# Mutational analysis of a nanobody against a Phytoplasma biotin/lipoyl-binding protein

The target was a biotin/lipoyl-binding protein from Phytoplasma, or possibly a single domain of it. The site comprised several strands and neighbouring loops, where aliphatic side chains lay among charged and polar ones.

Target sequence: MYELKFADIGEGINEGTVLTWNCKVGDKVKEGDVLVIVETDKLQADITAPKTGTITKIGYQEGENVNVGDVLAVIEEE

Starting nanobody sequence: DVQLVESGGGLVQPGGSLRLSCAASGRTSGLIAMGWFRQAPGKEREFIGAIEVAEGFTYYALSEYGRFTISRDNSKNTLYLQMNSLRPEDTAVYYCAASDGPYYVAVDKYDYWGQGTLVTVSS

All structures and changes in binding described here were computed, not measured. Numbering is sequential along each chain and follows no antibody scheme.

In the starting model, nanobody residues T58 and Y60 formed backbone hydrogen bonds with the backbone of target D46 and Q44, respectively. In CDR2, F57 rested on target L4 and I47, and Y59 on target I9, L43 and A45. Framework L62 covered target E39 and D41 to Q44, while Y104 and V105 of CDR3 met target I9 and E11. Each nanobody variant was made from, and compared with, the best design so far, termed the template.

## 1. E to F at position 55

This variant was predicted to match the template as a binder and was not retained. E55 in CDR2 had hydrogen-bonded to target Y2. Phenylalanine gave up that bond but kept the backbone hydrogen bond to target T48 and lay against target P50, while nanobody F57 gained contact with T48. The added packing may have offset the lost polar contact.

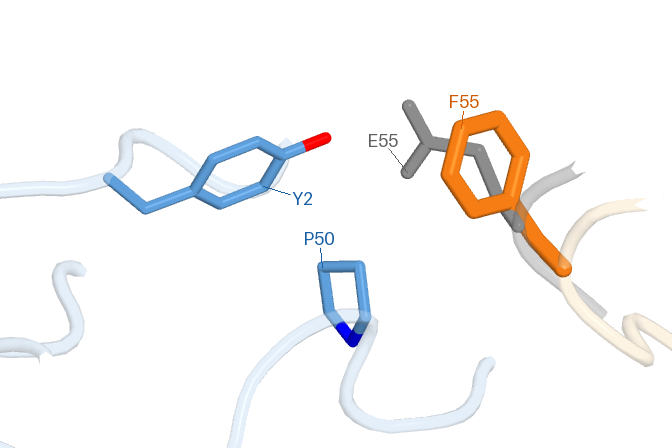
E to F at position 55, with the old side chain in gray, the new one in orange and target Y2 and P50 in blue. Dashes in these pictures mark polar contacts in a single prediction; the text follows the consensus of the predictions, so the two can differ.

## 2. T to N at position 58

Predicted binding was impaired by this mutation, and the template stood. T58 had paired its backbone with that of target D46, whereas the variant could not be placed reliably on the target. Threonine favours an extended strand more than asparagine does, so the side chain may have mattered even to a backbone contact.

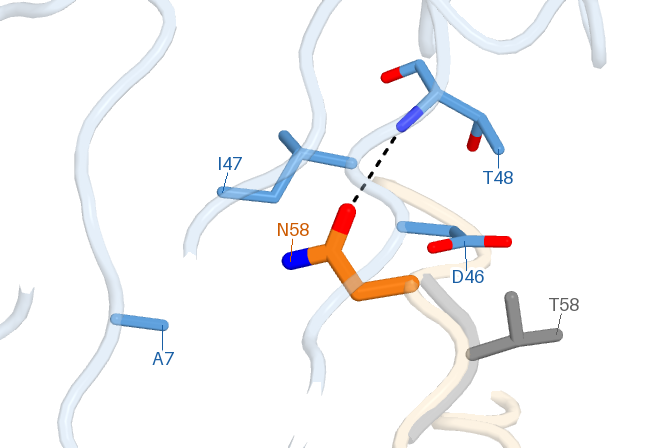
T to N at position 58, with target A7, D46, I47 and T48.

## 3. F to D at position 57 and T to N at position 58

In this double variant, modelled recognition of the target was poorer, and both mutations were discarded. The original residues had covered target L4 and I47 and paired with target D46; no dependable arrangement emerged for their replacements. Because N58 had been unfavourable alone, the loss could not be assigned to D57.

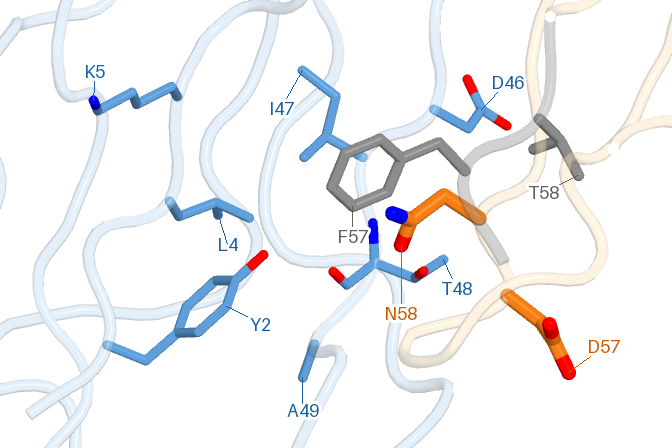
F to D at position 57 and T to N at position 58, laid onto the template's pose near target L4, D46, I47 and T48.

## 4. Y to F at position 59

Against the template, this mutation likely lost on predicted binding, so tyrosine stayed. Y59 had sat against target I9, L43 and A45, but the variant's position was uncertain. Phenylalanine would ordinarily suit such nonpolar neighbours, and the contacts did not explain why the hydroxyl mattered.

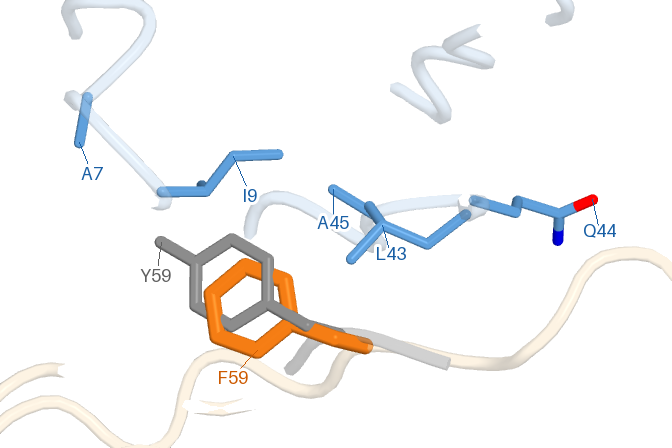
Y to F at position 59, with target I9, L43 and A45 among its neighbours.

## 5. P to T at position 102

This variant was predicted to bind better and became the template. Neither residue at this CDR3 position touched the target consistently, so direct contacts offered no explanation. Replacing proline may have relaxed a constraint on the loop backbone.

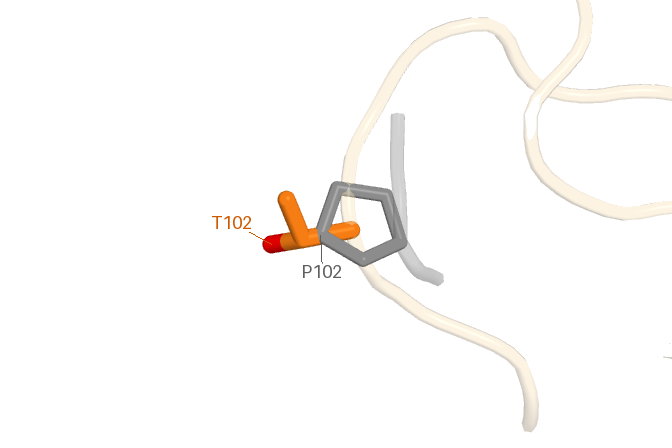
P to T at position 102, with no target residue near enough to be drawn.

## 6. G to V at position 56

The template was expected to remain the better binder, and the mutation was dropped. The backbone of G56 had hydrogen-bonded to target T48, while the valine variant yielded no trustworthy complex. Glycine can adopt conformations that are difficult for a branched residue, and this part of CDR2 may have required one.

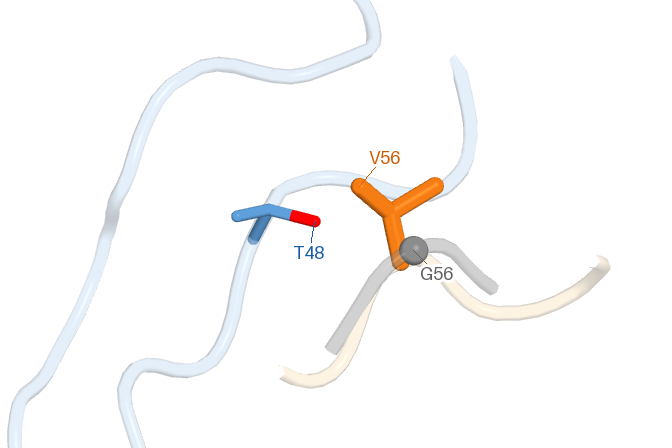
G to V at position 56, beside target T48.

## 7. T to S at position 58

Computed binding was impaired, and threonine was kept. The variant's placement was too doubtful to show whether backbone pairing with target D46 survived. Serine retains the hydroxyl but lacks the methyl group, which suggested, alongside the asparagine result, that nonpolar bulk or strand preference mattered here.

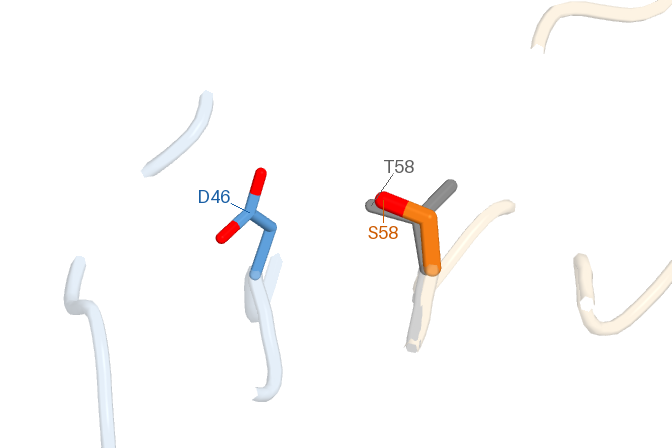
T to S at position 58, beside target D46.

## 8. Y to Q at position 59

Predicted recognition of the target was far poorer in this variant, which was rejected. In the template, Y59 lay against target I9 and A45; with glutamine, no binding mode could be assigned with confidence. A flexible polar side chain was probably a poor substitute for a broad ring on this nonpolar surface.

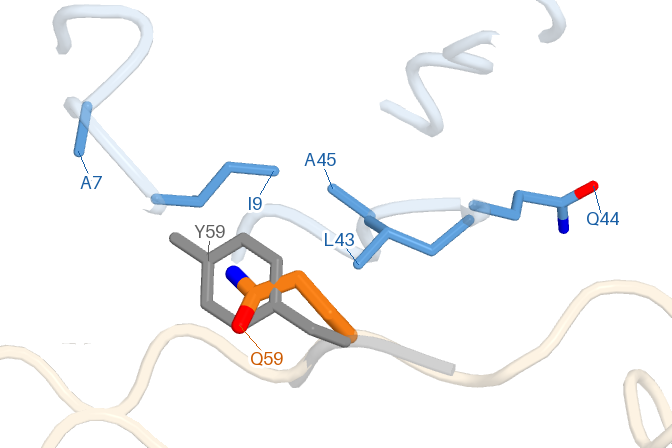
Y to Q at position 59, with target A7, I9, L43, Q44 and A45.

## 9. E to S at position 55 and Y to D at position 103

This pair likely tied with the template on predicted binding and was not carried forward. S55 kept the backbone hydrogen bond to target T48 but lost the bond to target Y2. Y103 had touched target G10, whereas D103 placed a negative charge near target E11, and nanobody L62 lost contact with target D41. These apparent costs were either small or offset in ways the contacts did not reveal.

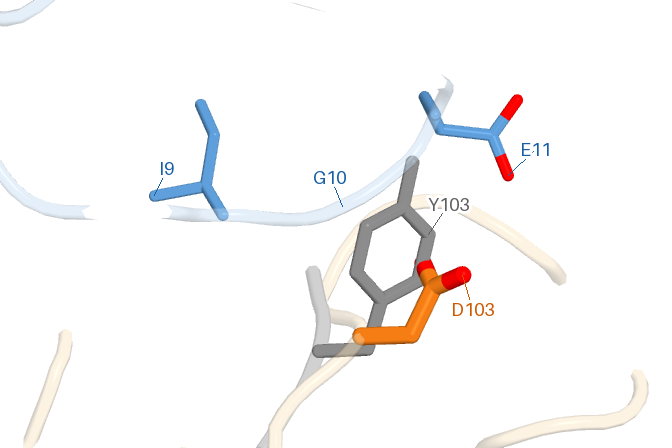
Y to D at position 103, with target I9, G10 and E11.

## 10. T to L at position 58

Relative to the template, this variant probably bound better in the model, and it was adopted. Leucine preserved the backbone pairing with target D46 and also packed against that residue, although nanobody L62 lost contact with target D41. Given the asparagine and serine results, a larger aliphatic side chain appeared to support the paired strands better than a small polar one.

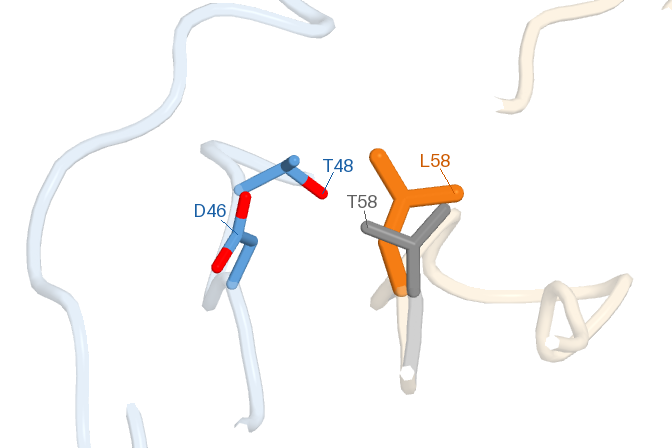
T to L at position 58, with target D46 and T48.

## 11. L to F at position 58

The template was predicted to be the better binder, so leucine remained. Phenylalanine maintained the backbone pairing, but its packing shifted from target D46 to T48. Framework Y65 also lost its hydrogen bond and packing with target Q44. The ring may have been too bulky to fit without disturbing the interface further along the strand.

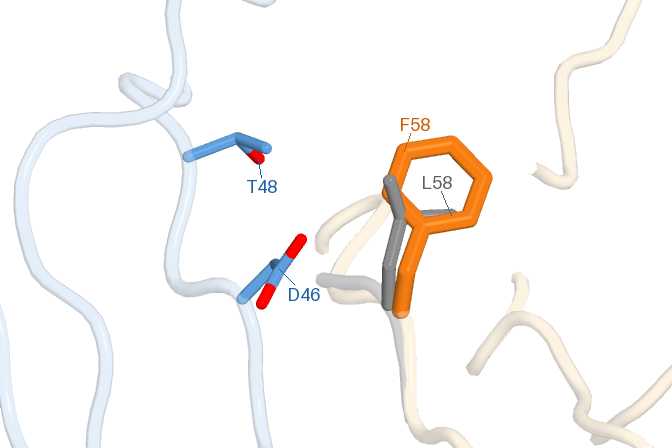
L to F at position 58, with target D46 and T48.

## 12. Y to D at position 103 and Y to I at position 104

Predicted binding improved, and both mutations entered the template. I104 packed against target I9, as tyrosine had, and added a hydrogen bond between their backbones. Position 103 exchanged contacts with target I9 and G10 for contact with the like-charged E11, and nanobody L58 ceased to pack against target D46. The new backbone bond was a plausible source of the gain, but neither mutation was tested alone.

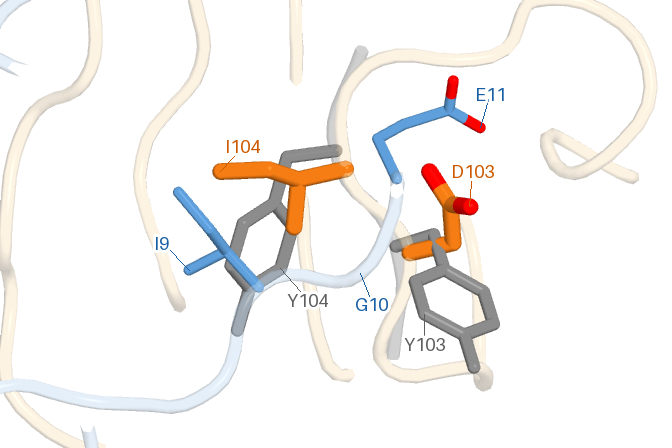
Y to D at position 103 and Y to I at position 104, with target I9, G10 and E11.

## 13. A to E at position 54

Modelled recognition was intact but no better, and the template was unchanged. Neither alanine nor glutamate made lasting contact with the target, although nanobody D103 gained contact with target G10. The added charge probably lay outside the interface.

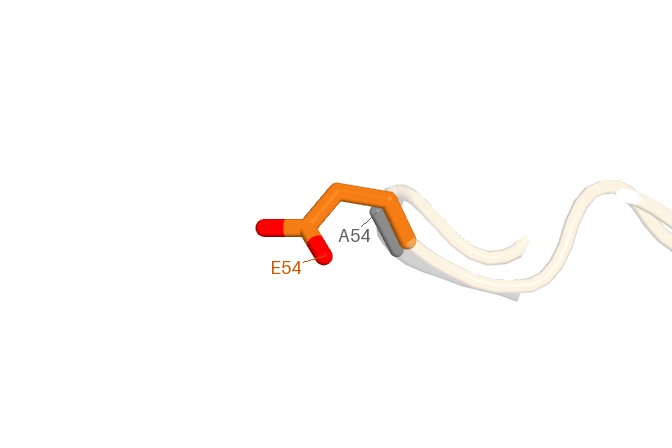
A to E at position 54, with no target residue within drawing distance.

## 14. G to S at position 30

The prediction was a likely tie with the template, and glycine was retained. This CDR1 position had no persistent target contact with either residue. Nanobody D103 stopped packing against target E11 at no evident cost, suggesting that this contact contributed little.

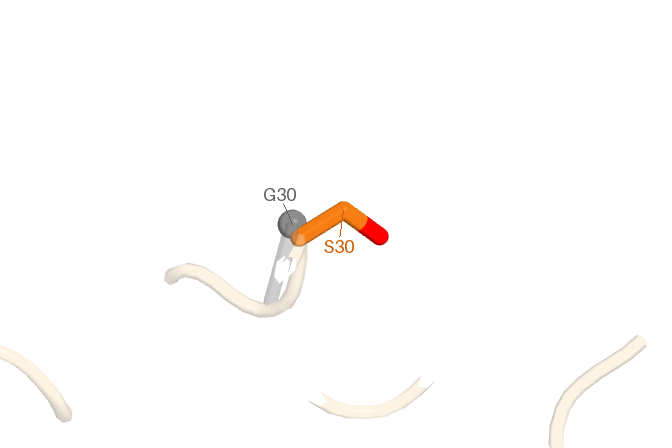
G to S at position 30, with no target residue close enough to appear.

## 15. E to N at position 55 and F to D at position 57

This variant was predicted to bind about as well as the template and was not kept. Position 55 traded its hydrogen bond to target Y2 for one from its backbone to target T48. F57 had covered target L4, I47 and T48, whereas D57 stayed against I47 and hydrogen-bonded to T48, including its backbone. Polar bonds may therefore have compensated for lost packing, at least in the presence of N55.

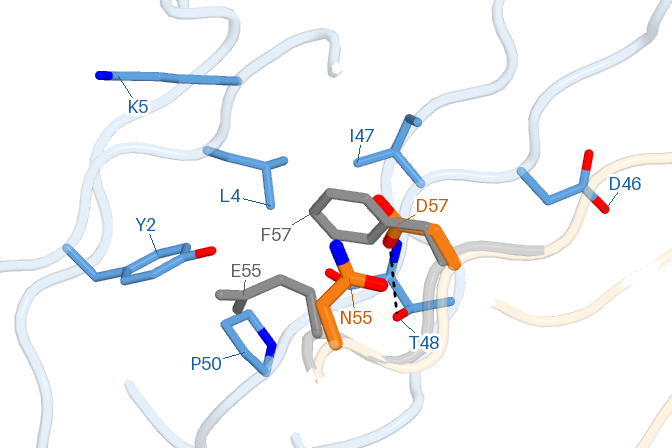
E to N at position 55 and F to D at position 57, with target residues including Y2, L4, I47 and T48.

## 16. V to I at position 105

The template was matched as a predicted binder and stayed in place. Isoleucine kept valine's contact with target E11 and extended to target L43, while nanobody L58 gained contact with target T48. This additional packing brought no clear benefit.

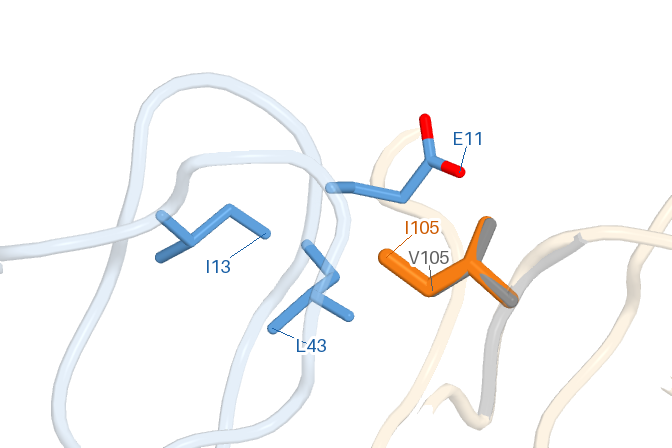
V to I at position 105, with target E11, I13 and L43.

## 17. E to L at position 52 and V to L at position 105

Computed binding improved under this pair, which was carried forward. E52 had made no stable target contact, and L52 only grazed target A7 and I9. L105 left target E11 to lie against I13, K42 and L43, a more hydrophobic setting suited to leucine. Nanobody F57 gained contacts with target A7 and P50, while E55 lost its bond to target Y2. The repacking at position 105, the removal of a charge near nonpolar residues at position 52, or both could have been responsible.

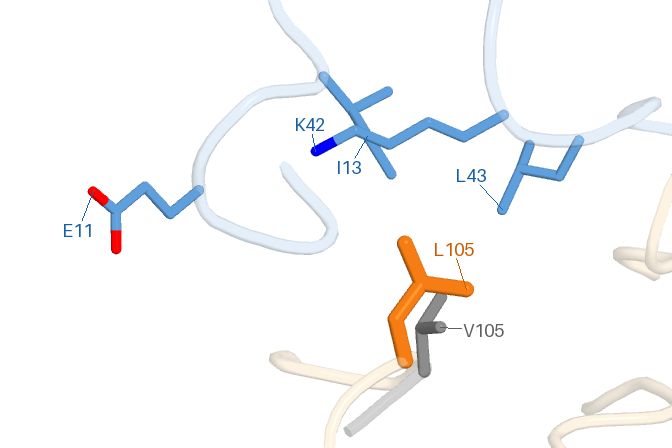
V to L at position 105, with target E11, I13, K42 and L43.

## 18. I to A at position 104

Against the template, this mutation likely lost on predicted binding and was discarded. Alanine retained the backbone hydrogen bond with target I9 but no longer packed against it. The isoleucine side chain thus appeared to contribute beyond the backbone bond.

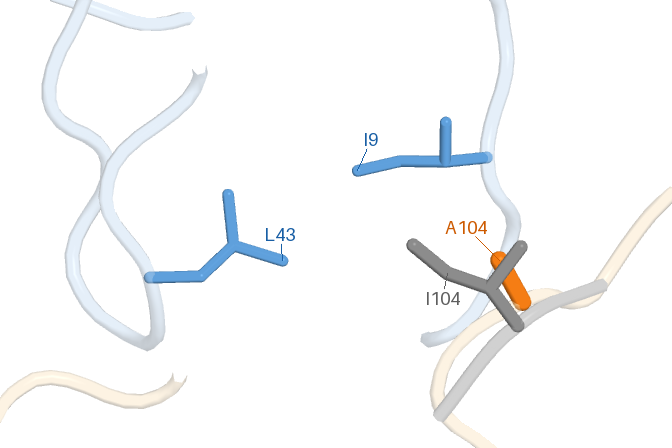
I to A at position 104, with target I9 and L43.

## The final design and the preferences of the site

Variant 17 was the best design overall, with a confidently modelled interface and far better predicted binding than the starting nanobody. It carried the new residues L52, L58, T102, D103, I104 and L105.

Final sequence: DVQLVESGGGLVQPGGSLRLSCAASGRTSGLIAMGWFRQAPGKEREFIGAILVAEGFLYYALSEYGRFTISRDNSKNTLYLQMNSLRPEDTAVYYCAASDGTDILAVDKYDYWGQGTLVTVSS

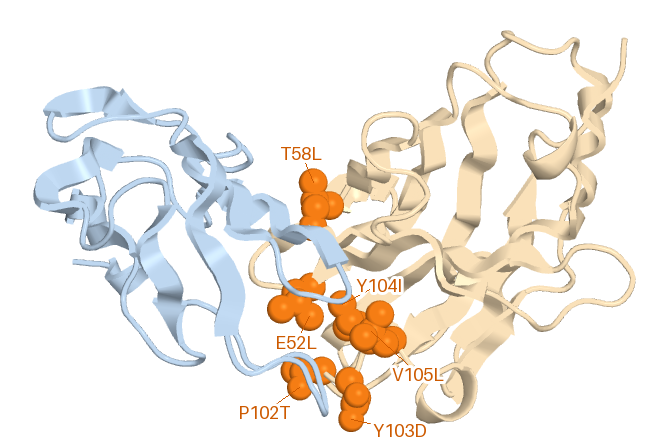
The final complex, with the target in pale blue, the nanobody in pale orange and side chains that differ from the start as orange spheres.

The predictions favoured a binder that joined backbone hydrogen bonding to closely fitted nonpolar packing. Along the target strand, nanobody positions 55 and 56 bonded to T48, and positions 58 and 60 paired with D46 and Q44. Leucine was the best residue tested at position 58, tyrosine at 59 and glycine at 56. F57 covered target L4, A7, I47 and P50, although aspartate was tolerated there together with N55. Framework Y60, L62 and Y65 also lined the interface but were never varied.

In CDR3, the predictions favoured substantial aliphatic side chains, with I104 against target I9 and L105 against target I13, K42 and L43, though each arrived with a second mutation. Threonine was preferred to proline at position 102 and, in the final model, hydrogen-bonded to the backbone of target D8. The mutations tried at nanobody positions 30, 54 and 55 made little apparent difference. The residues to avoid, on these predictions, were valine at 56; asparagine, serine or phenylalanine at 58; phenylalanine and especially glutamine at 59; and alanine at 104.